The target is the response regulator receiver protein from Syntrophobacter fumaroxidans.

Target sequence: MRSFGGLRAGFQGVVMALVLVLDDERDACQLMARIISSFGHEVKAFTDSEEALKWVTRVEPDLALLDVGLRGSYGIDVVDRFLRIRPKLKAILITGYPSMATAGEAFHSGTLDLLVKPVELDELEARVRLALGLIK

Starting minibinder sequence: MKELTEEEREFYIEGAEDILKDVRHQLENGPDWYKTGINKELQQLVADVGGEEEKAEAVADQELDQEVLEAIEEILEEILEELESQ

A model of the two together, with the target as the first chain:
């Protein structure tokens, strides 16, 4: 019998990724959590970045989806704090500020990706699968 | 259970209490769509501190229905009791 604390691509029935969702708007946070669950993953969701940061000191998620603040600089600061705790954490920052997309070299190092709102569901699913190593 | 420093013990007590809060909330109020990873949090806790490994394995990868949540609650209470003893 197999069990484990992470996702492995293509393995039958026992592997769901644990995805951290951080969104400071409660209804959007719940919606994102339901969307990620519908992709087949388990979720730990927060509306408060300090609570999420505390949690990652104890638990290493497979992926973080970070949709914080209305301004891109706040989102980058939050990402930076997560990476100080978990330097290898894979993250997707979701933002309404396109200027962050042009800073992309840092975001394409293989641990951080950037999605600019509005985000289509099929694009989100593809980027989540890519970040988790489920597609190449 | 692994040998833990006092600081490590306090750290893991807080972690176990955090998971237990979510478990009890879902037992009382039904499923919580944004906190569906309780079982993975439990497995990581057990891997970190040891203790209750057989019971944790028995619930691994199971969906969080009432029976599984009650089993997880019991496991967490037992881990907490051991962590809190000197």
């Amino acid at each position: 019998m197999r069990s484990f604390g992470g996702l492995r691509a293509g393995f039958q029935g026992v592997v769901m990724a644990l995805v951290l969702v951080l969104d400071d708007e409660r209804d959007a946070c719940q919606l994102m959590a339901r969307i990620i669950s519908s992709f087949g993953h388990e979720v730990k969701a927060f509306t408060d970045s300090e609570e999420a940061l505390k949690w990652v000191t104890r638990v290493e998620p497979d992926l973080a989806l970070l949709d914080v603040g209305l301004r891109g600089s706040y989102g980058i600061d939050v990402v930076d704090r997560f990476l100080r705790i978990r330097p290898k954490l894979k993250a997707i920052l979701i933002t309404g500020y396109p200027s962050m997309a042009t800073a992309g070299e840092a975001f394409h190092s293989g641990t951080l990706d950037l999605l600019v709102k509005p985000v289509e569901l099929d694009e989100l699913e593809a980027r989540v699968r890519l970040a988790l190593g489920l597609i190449k | 259970m692994k040998e833990l420093t006092e600081e490590e013990r306090e750290f893991y007590i807080e972690g176990a209490e955090d998971i237990l809060k979510d478990v009890r909330h879902q037992l009382e109020n039904g499923p919580d769509w944004y906190k569906t990873g309780i079982n993975k949090e439990l497995q990581q806790l057990v891997a970190d501190v040891g203790g209750e490994e057989e019971k944790a394995e028995a619930v691994a990868d199971q969906e969080l229905d009432q029976e599984v949540l009650e089993a997880i609650e019991e496991i967490l209470e037992e881990i907490l009791e051991e962590l809190e003893s000197q």

All structures and binding outcomes here were predicted by computation, and none was measured in an experiment.

## Design 1

With Glu14Tyr and Asp61Glu, the binder was predicted to bind much worse than the starting design, which remained the working design. Glu14, in the binder's first helix, had formed a salt bridge with target Lys54, and loop residue Asp61 had rested against target Val14. The variant could not be placed reliably. Tyrosine lacks the charge for that bridge, but the two replacements were not separated.

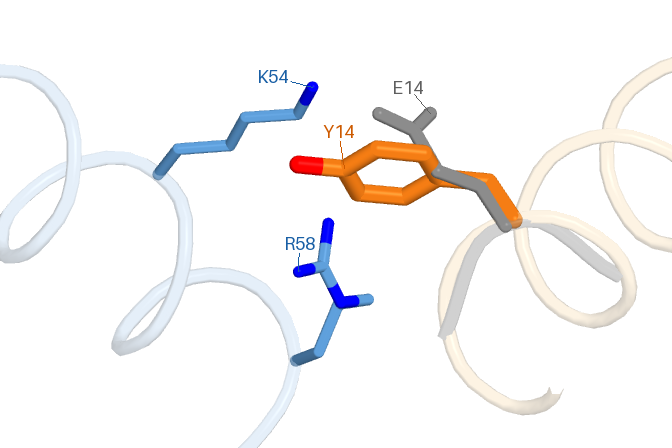
Glu14Tyr overlaid on the earlier pose near target Lys54 and Arg58, with the old side chain gray, the new one orange and target residues blue. Only one of the repeated predictions is pictured each time, with dashes for its possible hydrogen bonds; the discussion ignores those that don't recur across predictions.

## Design 2

The Gly15Thr variant's predicted affinity sank below the working design's. Gly15, in the first helix, had only grazed target Arg58, and the variant had no dependable pose. Threonine's branched side chain may have crowded this spot, though the contacts did not establish a cause.

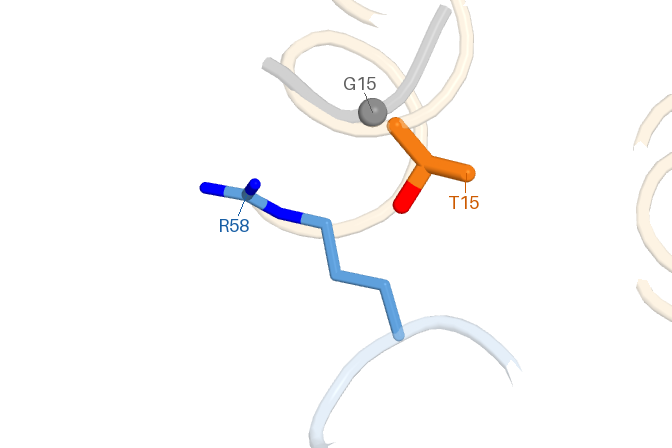
Gly15Thr beside target Arg58.

## Design 3

The variant combining Glu14Tyr and Gly37Ile lost much of its predicted affinity, and its placement was uncertain. Tyrosine again removed the charge that had paired with target Lys54. Gly37, in the loop between the binder's first two helices, had made a backbone hydrogen bond with target strand residue Val43. Bulky isoleucine might have disturbed that pairing, but its own effect was unknown.

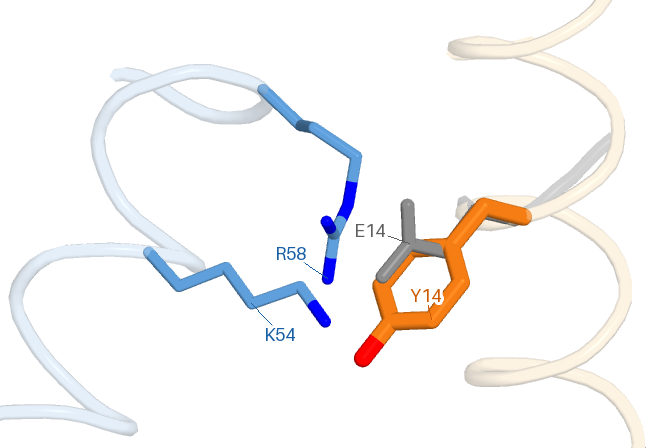
Glu14Tyr overlaid on the earlier pose near target Lys54 and Arg58.

## Design 4

Bearing Gln44Asn, the binder was expected to bind less strongly. Gln44, in its second helix, had lain against target Val59 and hydrogen-bonded to the backbone of target Glu60. No reliable pose emerged. Asparagine keeps the amide but is one carbon shorter, so reach probably mattered.

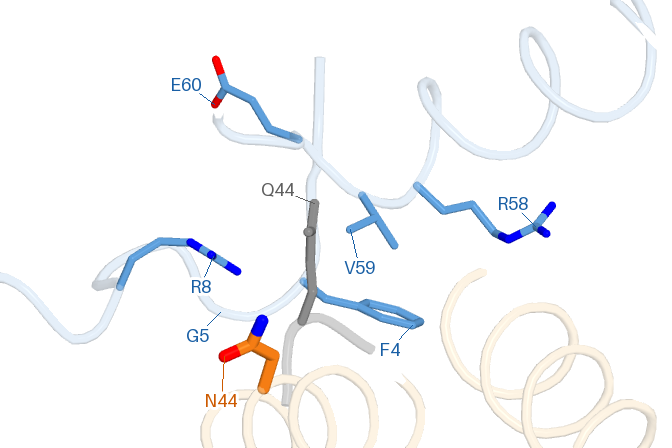
Gln44Asn among target Arg58, Val59 and Glu60.

## Design 5

Glu41Asp appeared detrimental to predicted binding. From the binder's second helix, Glu41 had formed a salt bridge with target Lys44 and a hydrogen bond with target Trp55, while packing against both. The variant's binding mode was unresolved. Since aspartate preserves the charge, glutamate's extra length was probably needed to serve both partners.

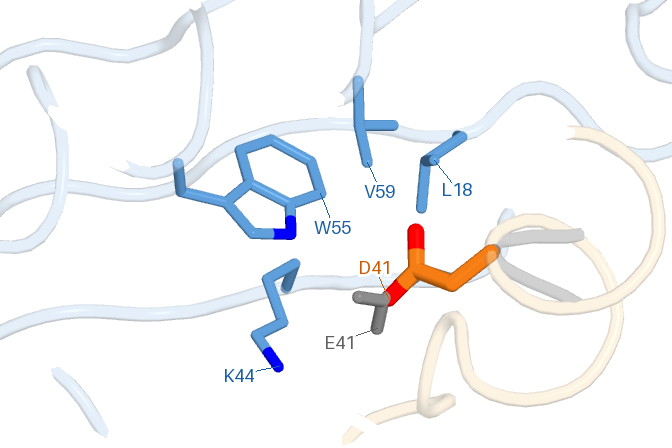
Glu41Asp overlaid on the earlier pose near target Lys44, Trp55 and Val59.

## Design 6

When Asp18Leu was made, the binder was predicted to bind worse. Asp18, in the first helix, had formed salt bridges with both Lys44 and Arg58 of the target. The variant gave no trustworthy pose, plausibly because nonpolar leucine left those positive charges without their shared partner.

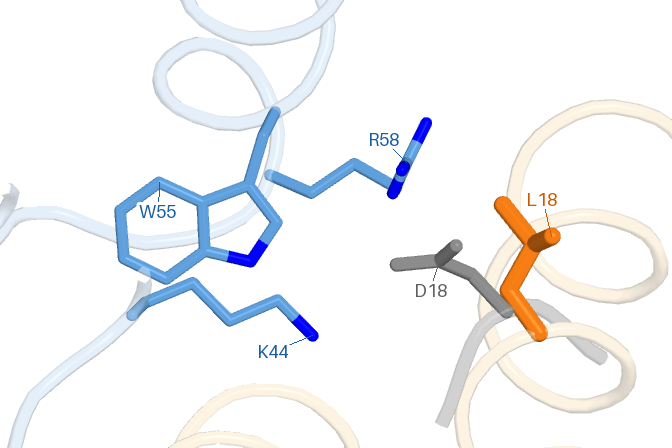
Asp18Leu near target Lys44, Trp55 and Arg58.

## Design 7

With Trp33Gln and Gln44Ile, computed affinity fell far below the working design's, and no dependable complex emerged. Binder loop residue Trp33 had rested on target Arg34, offering a broad ring that glutamine lacks. Isoleucine at binder position 44 could not reproduce the side-chain hydrogen bond to the backbone of target Glu60. Either loss could have contributed.

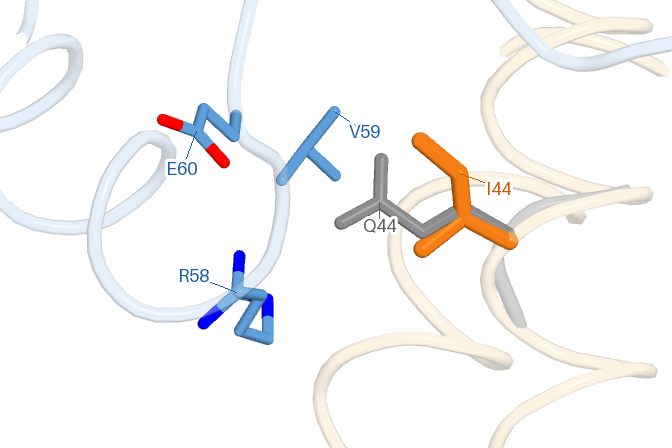
Gln44Ile overlaid on the earlier pose near target Arg58, Val59 and Glu60.

## Design 8

The Glu14Asp and Glu41Trp variant lost a great deal of predicted affinity. The first replacement shortened the acid that had reached target Lys54, and the second put a large neutral ring where an acid had engaged target Lys44 and Trp55. The variant could not be positioned with confidence, and neither replacement could be blamed individually.

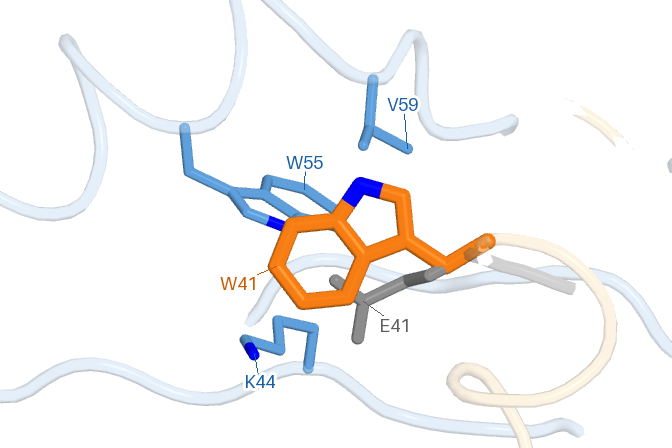
Glu41Trp overlaid on the earlier pose near target Lys44, Trp55 and Val59.

## Design 9

Carrying Lys40Ile, the binder was modelled to bind with roughly unchanged strength, and the replacement was not kept. Lys40, in the second helix, had packed against target Met16, Ala17, Leu18 and Glu42 and hydrogen-bonded to the Met16 backbone. Isoleucine lost that bond and the Ala17 contact but reached target Arg8, while binder Thr36 gained a hydrogen bond to target Glu42. Packing by the carbon chain seemed to matter more here than charge.

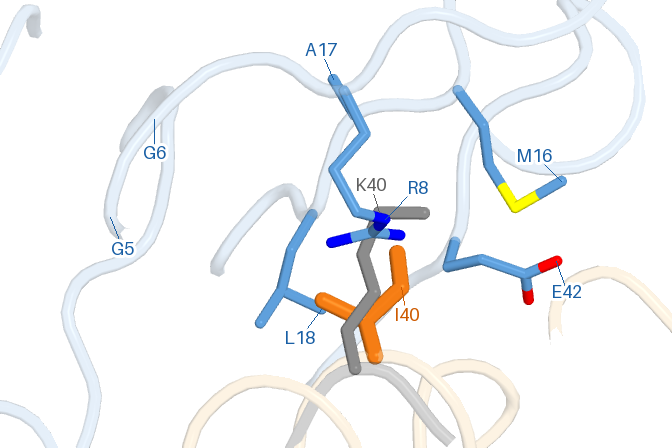
Lys40Ile among target Arg8, Met16, Ala17, Leu18 and Glu42.

## Design 10

Gly15Glu and Glu41Lys together appeared highly detrimental to predicted binding, and left the pose uncertain. Lysine reversed the charge that had paired with target Lys44, probably creating repulsion. Glutamate added bulk where glycine had skimmed target Arg58. Its charge might have suited arginine, but the pairing hid its own effect.

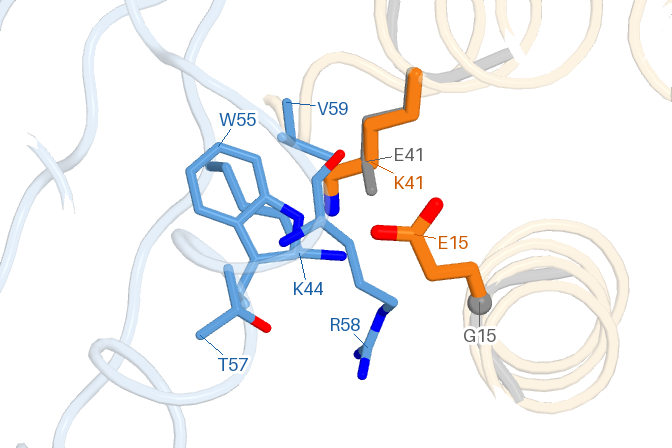
Glu41Lys and Gly15Glu overlaid on the earlier pose near target Lys44, Trp55 and Arg58.

## Design 11

Given Lys35Arg and Asp61Asn, the binder was predicted to bind about equally well, and neither was carried forward. Binder loop residue Lys35 had only brushed target Val43, whereas arginine brought its positive charge close to the like charge of target Lys44. Asn61 lost the contact with target Val14 and made no other consistently, suggesting that this contact was dispensable.

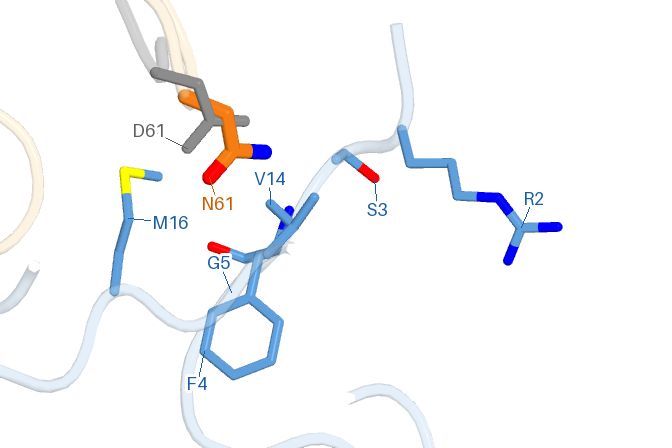
Asp61Asn near target Val14 and Met16.

## Design 12

The Glu14Lys variant's predicted affinity dropped far below the working design's, with no reliable pose. The replacement put a positive charge where a salt bridge to target Lys54 had been, probably turning attraction into repulsion. Made alone, it gave the clearest evidence that binder position 14 mattered.

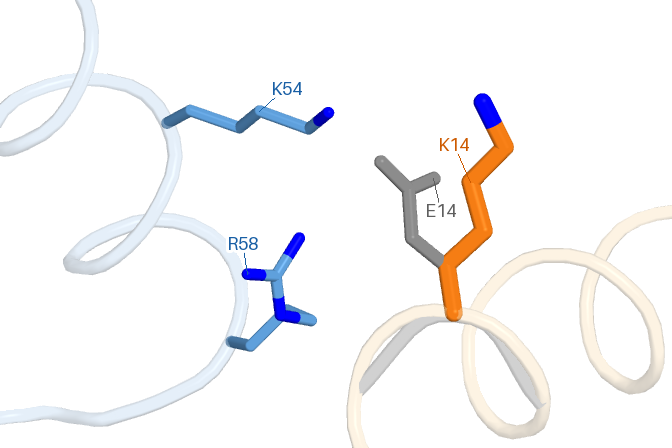
Glu14Lys overlaid on the earlier pose near target Lys54 and Arg58.

## Design 13

The Gly37Ser and Lys40Met variant roughly kept its predicted affinity and was not adopted. Ser37 preserved the backbone hydrogen bond with target Val43. Met40 lost lysine's hydrogen bond but retained its packing partners and added target Phe4, as suited a long, flexible side chain. Binder Trp33 also gained contact with target Gln30, and binder Thr36 packed on target Val43 and hydrogen-bonded to target Glu42, without net benefit.

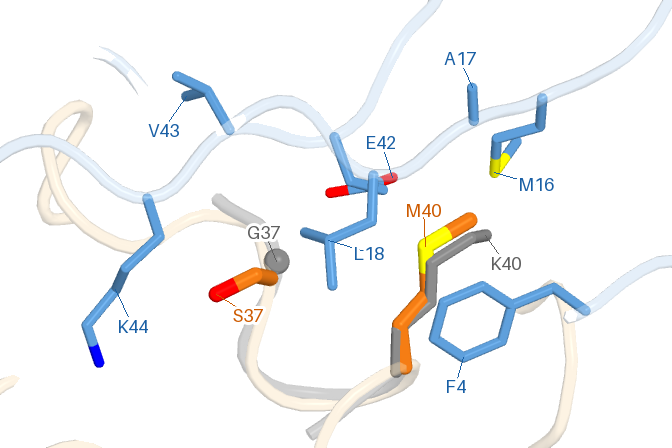
Lys40Met and Gly37Ser near target Phe4, Met16, Leu18, Glu42 and Val43.

## Design 14

Bearing Phe11Trp and Asp61Ser, the binder was expected to bind far less strongly, and could not be placed reliably. Phe11, in its first helix, had lain against target Thr57 and Arg58. Because Asp61's contact with target Val14 had seemed dispensable in design 11, the larger ring was the likelier cause, though it was never tested alone.

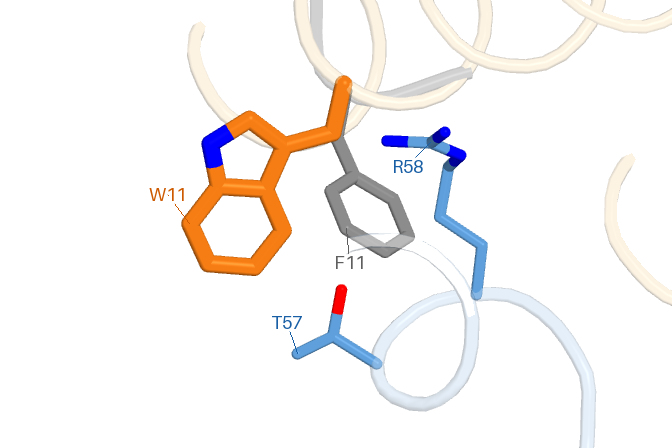
Phe11Trp overlaid on the earlier pose near target Thr57 and Arg58.

## Design 15

Tyr34Phe with Asn39Ser appeared beneficial to predicted binding, and this became the working design. Binder loop residue Tyr34 had packed against target Gln30 and Ala45 and made a backbone hydrogen bond with Ala45. Phenylalanine kept all of that and added target Arg26, Cys29 and Thr47, perhaps because the ring settled more snugly without its hydroxyl. Binder position 39, in the second helix, made no lasting contact before or after. The contacts thus pointed to Phe34, but neither replacement was isolated.

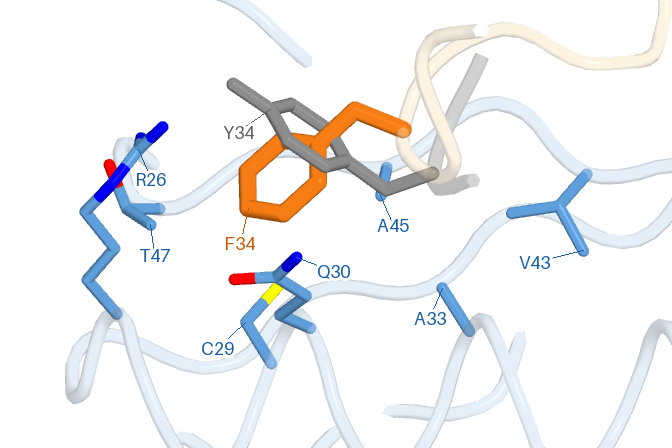
Tyr34Phe among target Arg26, Cys29, Gln30, Ala45 and Thr47.

## Design 16

When Phe34Leu was made in the new working design, the binder was predicted to bind much worse. Phenylalanine had fitted between the target helix bearing Arg26, Cys29 and Gln30 and the strand bearing Ala45. Leucine gave no dependable pose. Since both tyrosine and phenylalanine had been accommodated, the site seemed to need an aromatic ring's size and flatness.

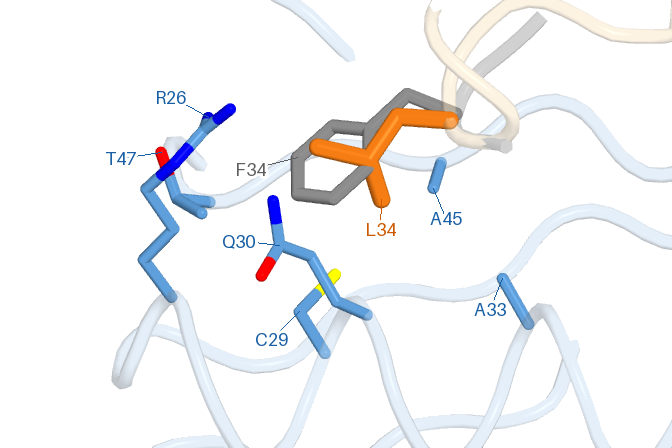
Phe34Leu among target Arg26, Cys29, Gln30, Ala45 and Thr47.

## Design 17

With Phe11Tyr and Lys40His, modelled affinity slipped below the working design's. Tyr11 still packed on target Arg58 and added hydrogen bonds to the backbones of target Thr57 and Arg58. His40, however, touched only target Leu18, giving up lysine's hydrogen bond and its other packing. That loss may have outweighed the new bonds, although the two effects were not separated.

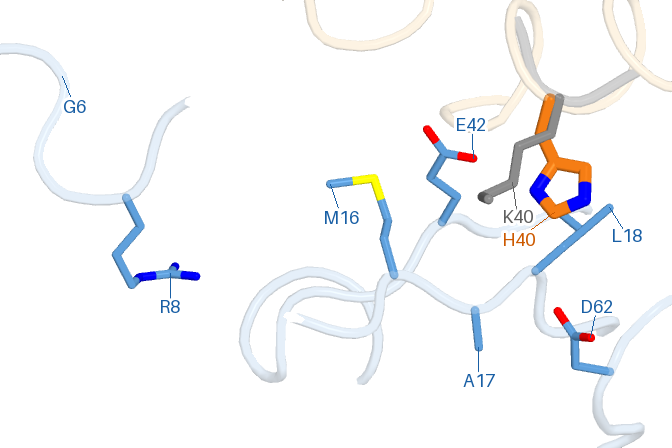
Lys40His near target Met16, Ala17, Leu18 and Glu42.

## Design 18

The Lys35Asn variant gained greatly in predicted affinity and became the working design. Where lysine had scarcely met target Val43, asparagine hydrogen-bonded to target Lys44 and packed against it. Binder Gln44 also picked up contact with target Val59 relative to the previous working design. A neutral hydrogen-bond acceptor probably suited this positive neighborhood better than lysine or the arginine tried earlier.

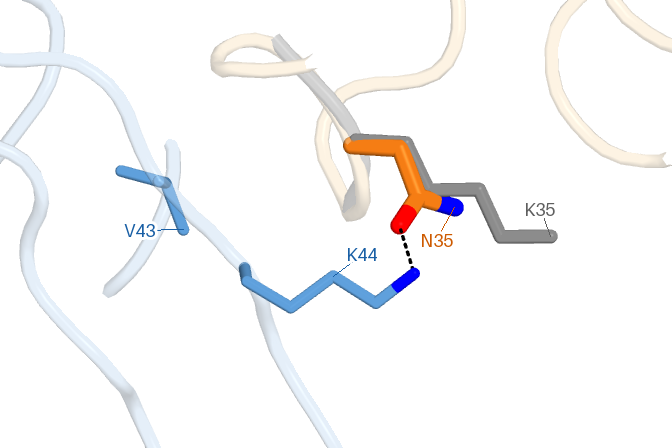
Lys35Asn beside target Val43 and Lys44.

## The final design

Design 18 was the best overall. It carried Tyr34Phe, Lys35Asn and Asn39Ser, had a confidently modelled interface, and was predicted to bind far better than the starting design.

Final sequence: MKELTEEEREFYIEGAEDILKDVRHQLENGPDWFNTGISKELQQLVADVGGEEEKAEAVADQELDQEVLEAIEEILEEILEELESQ

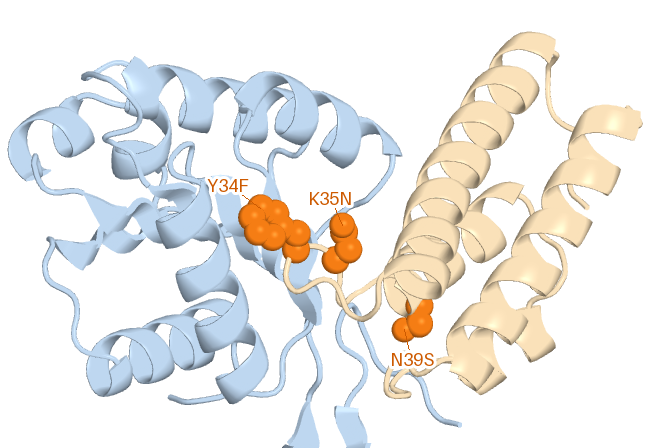
The whole final complex, with the target pale blue, the binder pale orange and side chains that differ from the start as orange spheres.

The predictions favored a binder loop whose backbone paired with the target strand, through position 34 to Ala45 and positions 36 and 37 to Val43. Position 34 wanted an aromatic ring, with phenylalanine in the best design, and position 35 a neutral partner for target Lys44, such as asparagine. Position 37 accepted glycine or serine. Trp33 and Phe11 lay against target Arg34 and Arg58 respectively, though neither was replaced alone.

On the binder's helices, the predictions favored acids facing the target's positive charges: Glu14 for Lys54, Asp18 for Arg58, Glu41 for Lys44 and the untested Asp22 also for Lys44. Binder Glu41 and Gln44 seemed to need their full length to reach target Trp55 and the Glu60 backbone. Position 40 tolerated lysine, isoleucine or methionine against target Met16, Leu18 and Glu42. The changes to avoid, on this computed evidence, were removing or reversing the interface acids, shortening positions 41 or 44, putting threonine at 15 and giving up the ring at 34.